# Designing a minibinder for a Liquorilactobacillus universal stress protein

The target was a universal stress protein from Liquorilactobacillus.

Target sequence: MYKNILIGIDGSKQAKQAFEVGCNLAKVLSAKVSLLWVVNRDRSMDVSFGVGAEFYQDVADQAKEKIKPYQDAAKEKGVEVKAEVLIGNVKEVLSDTYPKEHQIDLIVIGQTGMNSIEKVVVGSHTSYVVRNSACDVLVVK

Starting binder sequence: GKKRSRKEVTVDAKPEEKGNGVVLEVIVFDEDDDDFDDSKTFKVEAKSEEERAEAIAEILEELREERRG

Here is the predicted structure of the unmutated complex.
């Protein structure tokens, strides 16, 4: 039975739907939840686009405010939850480094949305996580 | 020497409303041999988010037991 569930969120509607499904599942399973918002940063892209650490930190600070309602909602459901915002390679963090460090046994993420505004952020990483994760992945479409 | 088997389980966040409930479609793919012919589809009626979560949990447990058998 699953005990440590990772829910990947990024402010999209798809991620919010993944949160609702994953959080309710954690309640039924009496599992702990890690809410993780990864601000995607690849150092090779830093050179290509001329942006630095301050830009990513500003994005991360905004994500910290946006993740609070999710954490509060999970607590209200009686789910043991922690929330983190990390800057890093979203594919590697979700599929490998975070699950290993936190003993995640189920990853819950959204499928590629049909939302034309934000479709690159979530969908491009879902296939990678499914293919490369050592634990089970629940995709919410 | 068994390969690490991972399962992709896909659920609808907005399942189609039919009759007296919401039909949840759960699609399972077995990654083990690069062939997606081993997919399974579960259709579950659920009237609440809690019932949906219980149905997903039962499907996940069934799939884990199949891997152990």
């Amino acid at each position: 039975m699953y005990k440590n569930i990772l829910i990947g969120i990024d402010g999209s509607k798809q991620a919010k739907q993944a949160f609702e499904v994953g959080c309710n599942l954690a309640k039924v399973l009496s599992a702990k939840v890690s809410l993780l918002w990864v601000v995607n940063r690849d150092r090779s892209m830093d050179v290509s686009f001329g942006v630095g650490a301050e830009f990513y930190q500003d994005v991360a600070d905004q994500a910290k405010e946006k993740i609070k309602p999710y954490q509060d909602a999970a607590k209200e459901k009686g789910v043991e939850v922690k929330a983190e915002v990390l800057i890093g390679n979203v594919k590697e963090v979700l599929s490998d480094t975070y699950p290993k460090e936190h003993q995640i046994d189920l990853i819950v993420i959204g499928q590629t949305g049909m939302n034309s505004i934000e479709k690159v952020v979530v969908g491009s990483h879902t296939s990678y996580v499914v293919r490369n994760s050592a634990c089970d992945v629940l995709v919410v479409k | 020497g068994k390969k690490r088997s991972r399962k992709e389980v896909t659920v609808d966040a907005k399942p189609e409303e039919k009759g007296n409930g919401v039909v949840l479609e759960v699609i399972v793919f077995d990654e083990d041999d690069d062939d997606f012919d081993d997919s399974k589809t579960f259709k579950v009626e659920a009237k609440s988010e809690e019932e949906r979560a219980e149905a997903i949990a039962e499907i996940l447990e069934e799939l884990r037991e199949e891997r152990r058998g």

All structures and binding effects described here were predicted by computer, not measured experimentally.

## The binder's helix and first strand

Trial 1 put aspartate in place of Ile56 in the binder's helix and was predicted to weaken binding. Isoleucine had rested against the target's Leu25, whereas the mutant could not be placed reliably. Burying a charge beside that leucine was probably costly.

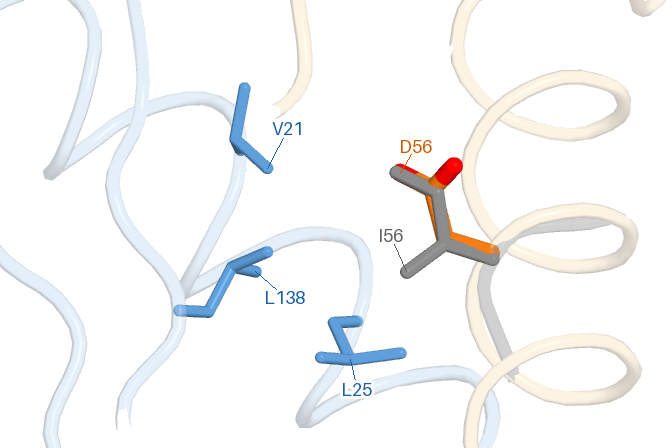
Aspartate in place of Ile56 near target Val21, Leu25 and Leu138, with the old side chain gray, the new one orange and target residues blue. Each close-up shows one of several predicted models, with close polar atoms joined by dashes; only those that persist from model to model count as bonds in the text.

Trial 2 put alanine in place of Val11 and leucines in place of Asp12 and Ala13. The modelled interaction got stronger, and this became the parent sequence. The binder's first strand slid along the target: position 11 switched its backbone hydrogen bonds from target Val139 and Lys141 to Val137 and Val139, while Leu13 paired with Val139 and Lys141 and touched Val21. Position 12 exchanged a salt bridge to Lys141 for packing against Val139. The new alignment may have suited these hydrophobic residues, though no mutation was tested alone.

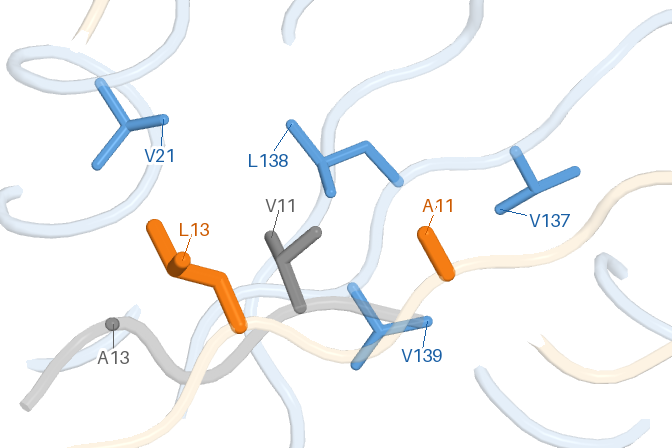
Alanine in place of Val11 and leucine in place of Ala13 near target Val21, Val137, Leu138 and Val139, with the old binder overlaid on the new pose.

Trial 3, with tyrosine in place of Lys7 and histidine in place of Ala53, left predicted binding about the same and was not kept. Position 7 stayed unengaged. Histidine retained alanine's contacts with target Asn24 and Leu25 but traded Val28 for Val21.

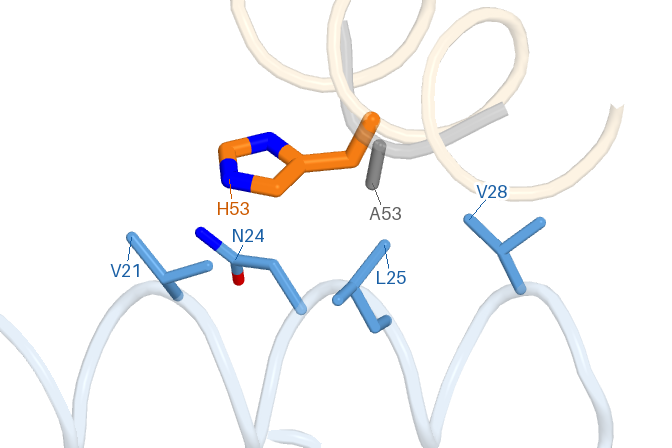
Histidine in place of Ala53 near target Val21, Asn24, Leu25 and Val28.

With phenylalanine in place of Glu8 and lysine in place of Glu50, trial 4 was more likely to bind, by the model, and became the parent sequence. Glu8 had lacked a steady partner, but the ring lay against target Ala134 and Cys135. Position 50 only grazed target Val28 either way. Binder Leu12, Glu25 and Ile27 also reached target Ile117. The added packing plausibly helped, although the change in charge could have too.

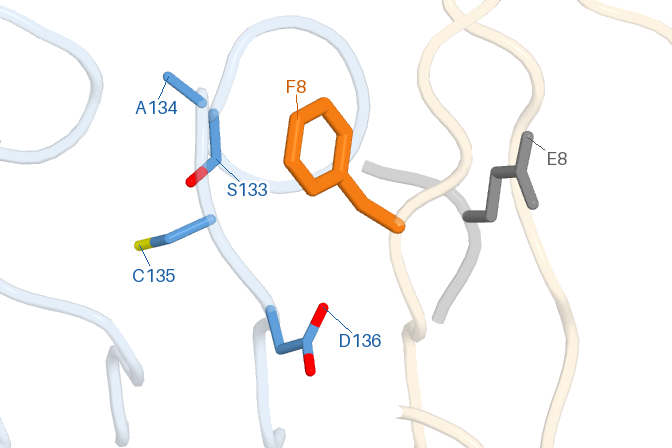
Phenylalanine in place of Glu8 beside target residues Ser133 to Asp136.

## The strand pairing and neighboring target loops

In trial 5, phenylalanine in place of Val9 made little difference to predicted binding and was set aside. Like valine, it packed against target Asp136 and hydrogen-bonded through its backbone to Asp136 and Val137. Elsewhere, binder Leu12 reached target Val120, and binder Phe29 reached Arg131.

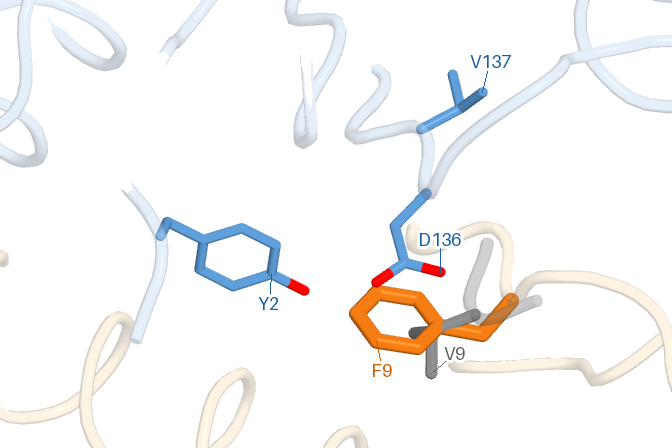
Phenylalanine in place of Val9 near target Tyr2, Asp136 and Val137.

Trial 6 placed leucine in place of Val9, was predicted to strengthen binding, and became the parent sequence. Position 9 kept the same partners, binder Phe29 again met target Arg131, and binder Leu60 left target Tyr2. These contacts did not explain why leucine outperformed both valine and phenylalanine.

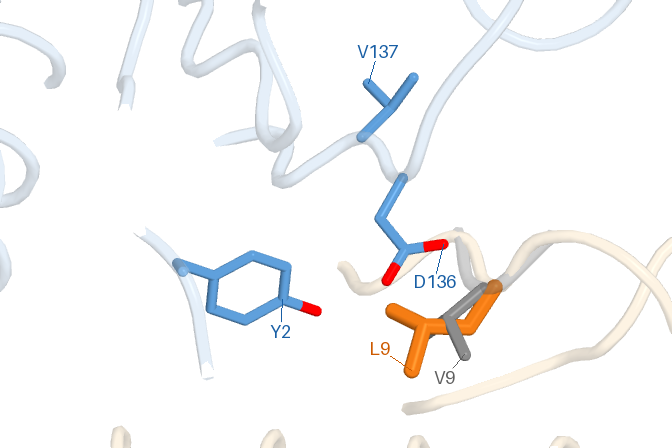
Leucine in place of Val9 near target Tyr2, Asp136 and Val137.

Trial 7 combined lysine in place of Phe8 with tyrosine in place of Phe29. The modelled interaction was essentially unchanged, so the parent sequence stood. Lysine replaced the ring's packing with hydrogen bonds to the backbone of target Val130 and Ser133. Tyrosine only brushed Val130, whereas Phe29 had lain against both it and Arg131. The new bonds may have offset the lost packing.

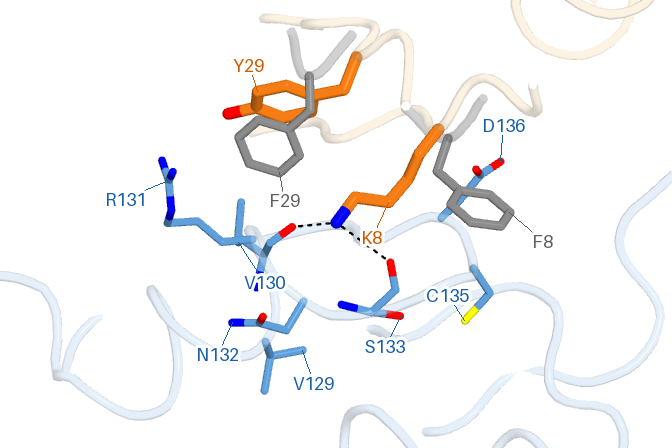
Lysine in place of Phe8 and tyrosine in place of Phe29 near target Val130, Arg131, Ser133 and Cys135.

Histidine in place of Ala11, in trial 8, made the binder far less likely to bind, by the model, and was dropped. The pose shifted, with histidine meeting target Lys141 instead of pairing with Val137 and Val139, and binder Leu9 losing its backbone bonds too. The paired strands probably left too little room for a ring.

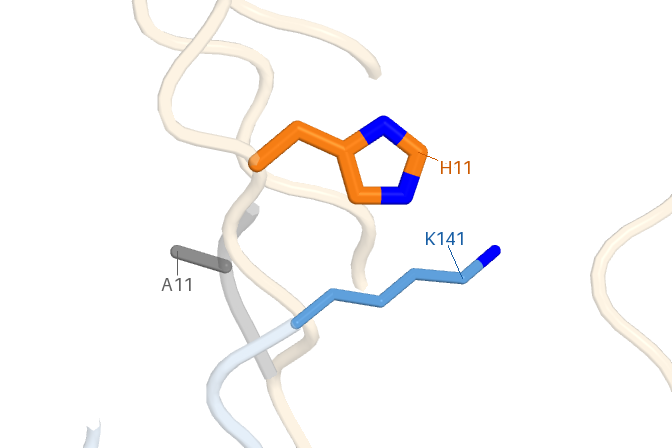
Histidine in place of Ala11 near target Lys141, with the old binder overlaid on the new pose.

Trial 9 introduced arginine in place of Thr10 and lysine in place of Glu31, and the modelled interaction got stronger. Threonine had touched only target Val130. Arginine packed against Ile117, Val130, Ser133 and Val137 and hydrogen-bonded to the backbone of Val130, Ser133 and Cys135, a natural role for a long side chain whose tip donates hydrogen bonds. Lys31, unlike the glutamate, lay along target Asn132 to Ala134. Either mutation could have contributed, and both entered the parent sequence.

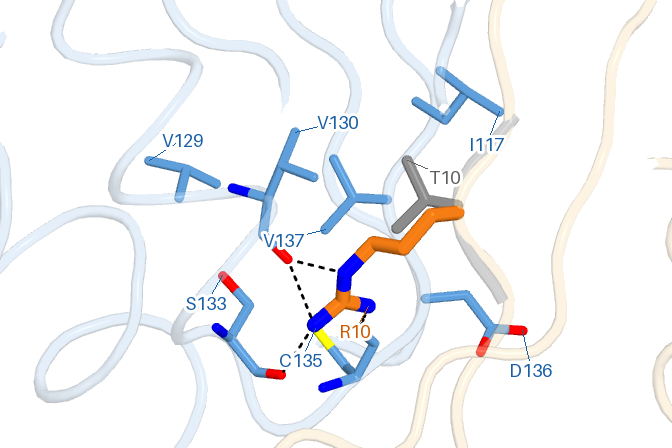
Arginine in place of Thr10 among target Ile117, Val130, Ser133, Cys135 and Val137.

## Positions across the binder's sheet and helix

Trial 10 brought proline in place of Ser5, isoleucine in place of Phe36 and lysine in place of Glu54. Predicted binding held roughly level, and none was retained. Position 5 remained free, position 36 lost target Glu118, and position 54 touched target Val28 with either charge. A new salt bridge from binder Arg64 to target Asp105 may have balanced the losses.

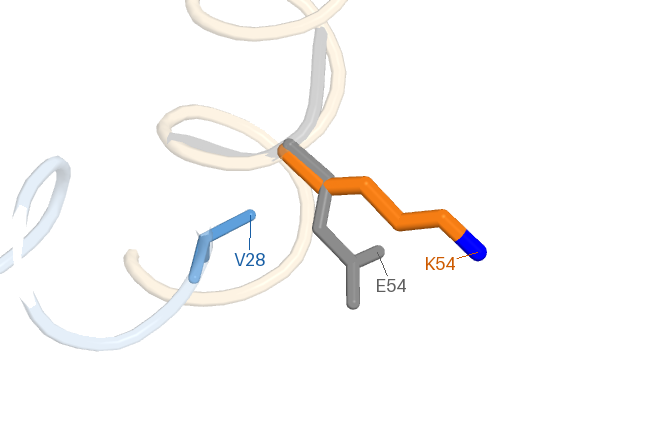
Lysine in place of Glu54 beside target Val28.

Lysine in place of Phe8 and leucine in place of Val26 were predicted to weaken binding in trial 11, and were discarded. Lysine kept the ring's partners, target Ala134 and Cys135, and position 26 had no lasting contact before or after. The cost may have been indirect, since binder Arg10, Ala11 and Leu12 lost target Ile117, Leu138 and Met114, respectively.

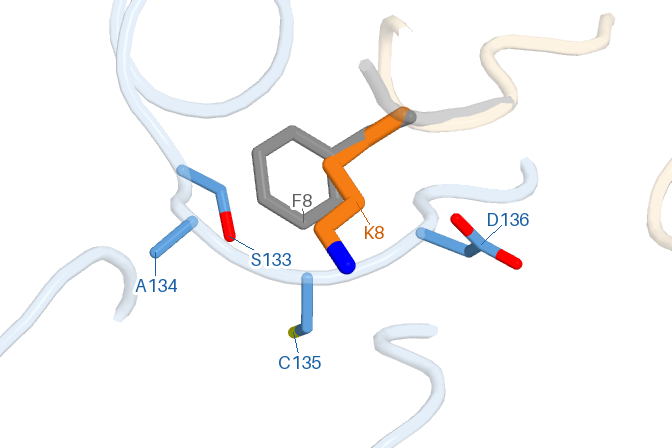
Lysine in place of Phe8 beside target residues Ser133 to Asp136.

For trial 12, with histidine in place of Leu9 and leucine in place of Arg10, the modelled interaction got much weaker. The binder moved, and both new residues merely skimmed the target's strand. Position 9 lost its backbone pairing, and leucine had no side-chain donor to replace arginine's hydrogen bonds. Either loss could have loosened the strand, and the parent sequence stayed.

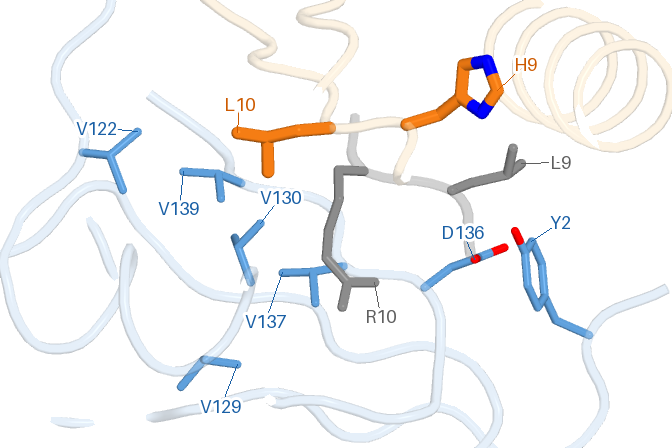
Histidine in place of Leu9 and leucine in place of Arg10 near target Val130, Asp136, Val137 and Val139.

Trial 13 paired lysine in place of Phe8 with leucine in place of Ala57. It was much less likely to bind, by the model, and was rejected. Lysine left target Ala134 and Cys135 for Ser133, while leucine added target Leu25 and Val28 to alanine's contact with Leu29. Binder Leu12 lost target Met114 and Asn115, suggesting a disturbance beyond the mutated sites.

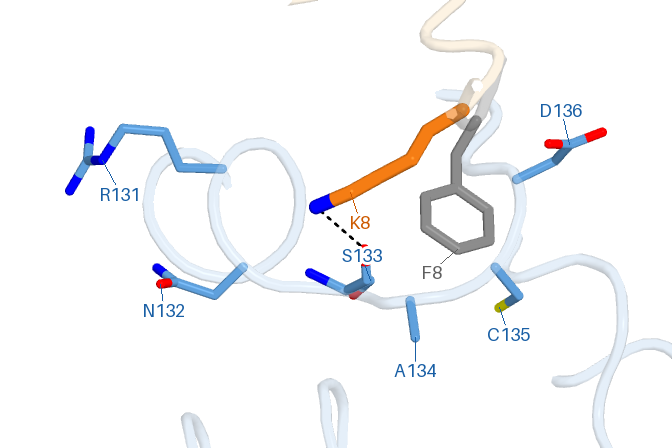
Lysine in place of Phe8 beside target residues Arg131 to Asp136.

In trial 14, isoleucine in place of Phe8 and glutamate in place of Pro15 were predicted to weaken binding, and neither was kept. Isoleucine held target Ala134 but not Cys135, and glutamate lost proline's faint touch on target Lys141. Binder Lys31 also left target Asn132 to Ala134, so poorer coverage of that loop may have mattered.

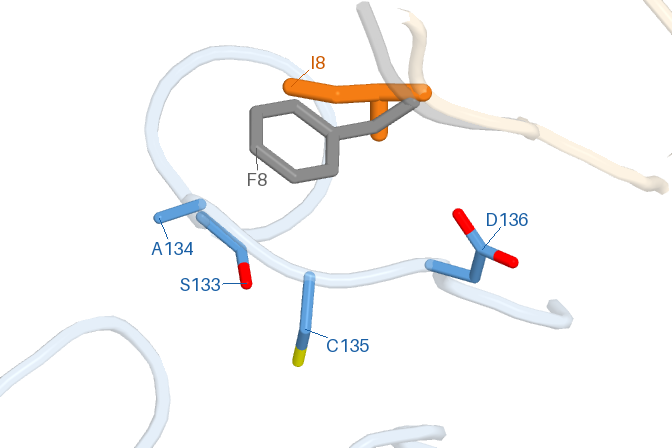
Isoleucine in place of Phe8 beside target residues Ser133 to Asp136.

Trial 15 tested leucine in place of Ala57 alone; the modelled interaction got weaker, and alanine stayed. Leucine reached target Tyr2, Leu25 and Val28 as well as Leu29, but the binder's strand lost packing against Met114, Ile117 and Leu138. Extra bulk on the helix may have unsettled the strand. This mutation could also explain part of trial 13's decline.

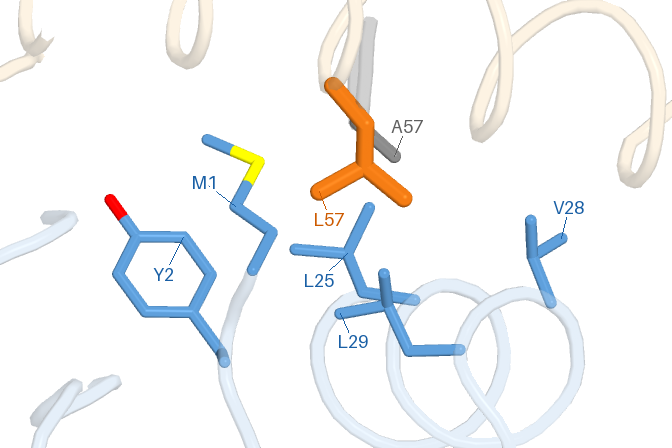
Leucine in place of Ala57 near target Met1, Tyr2, Leu25, Val28 and Leu29.

With serine in place of Phe8 and lysine in place of Leu9, trial 16 was predicted to weaken binding greatly and was not adopted. Neither new residue held the target, and in the shifted pose binder Arg10 lost its bonds to target Val130 and Ser133. Removing neighboring hydrophobic side chains probably freed this end of the strand.

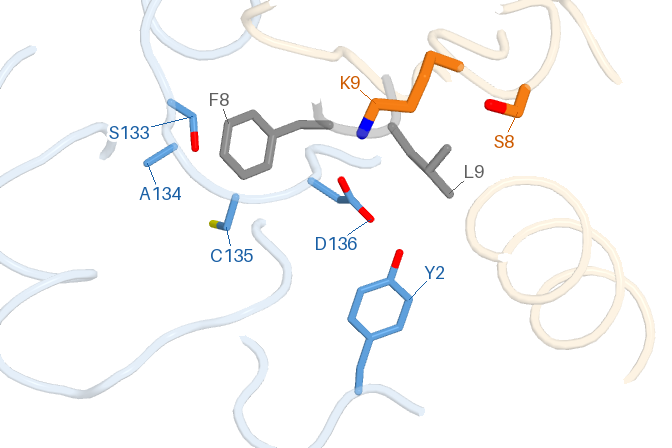
Serine in place of Phe8 and lysine in place of Leu9 near target Tyr2 and Ser133 to Asp136.

Trial 17, carrying isoleucine in place of Phe8 and serine in place of Lys14, was far less likely to bind, by the model, and was dropped. Isoleucine kept target Ala134 and Cys135. Serine still touched target Lys141 but lacked lysine's hydrogen bond to the Asn115 backbone, perhaps being too short. That loss was a plausible cause, though it was not isolated.

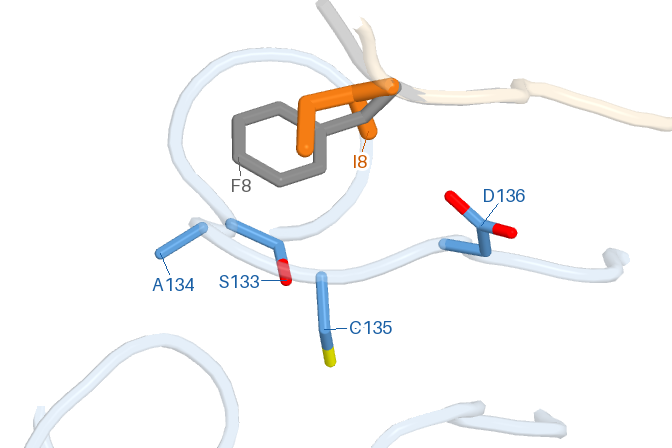
Isoleucine in place of Phe8 beside target residues Ser133 to Asp136.

Trial 18 put glutamate in place of Arg10 and leucine in place of Ile27. The modelled interaction became far weaker, and the parent sequence remained. As the pose shifted, glutamate only grazed a cluster of target valines, and position 27 moved from target Ile117 to Val122. A carboxylate cannot donate hydrogen bonds to backbone carbonyls as arginine can, which likely contributed.

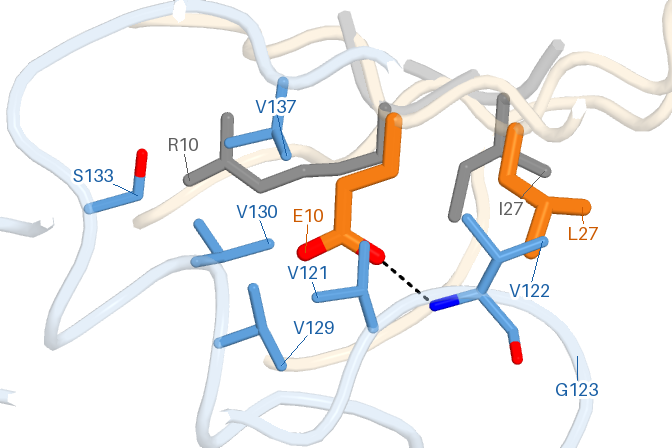
Glutamate in place of Arg10 and leucine in place of Ile27 near target Val122, Val130, Ser133 and Val137.

## What the target wants from a binder

The best design came from trial 9 and carried the mutations of trials 2, 4, 6 and 9. It had a confidently modelled interface and was far more likely to bind than the starting design, by the model.

Final binder sequence: GKKRSRKFLRALLKPEEKGNGVVLEVIVFDKDDDDFDDSKTFKVEAKSEKERAEAIAEILEELREERRG

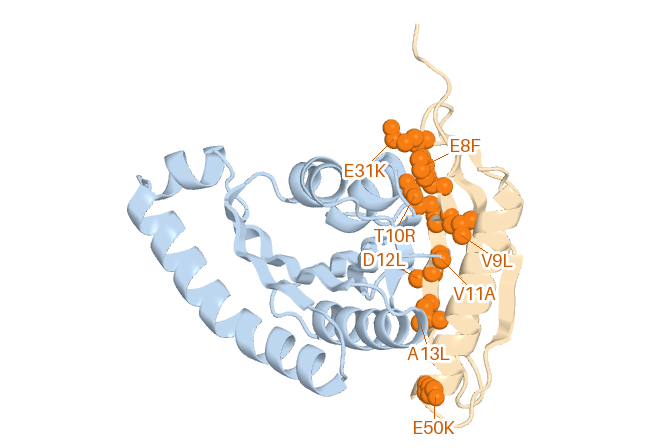
The final complex, with the target pale blue, the binder pale orange and side chains that differ from the start shown as orange spheres.

The predictions favored a binder strand paired with target Asp136 to Lys141 through the backbones of positions 9, 11 and 13. They preferred leucine at 9 and a small alanine at 11. Other favored residues were tested only in combination: leucines at 12 and 13 against target Ile117 and Val21, phenylalanine at 8 against Ala134 and Cys135, and arginine at 10 and lysine at 14 reaching the target's backbone. On the binder's helix, the model favored hydrophobic Ile56 against target Leu25 and compact Ala57 against Leu29.

The predictions argued against aspartate at 56, histidine at 11, leucine at 57, and combinations that removed Arg10 or Lys14 or made position 9 polar. Extra local contacts did not ensure better predicted binding, particularly when the strand lost its hold elsewhere.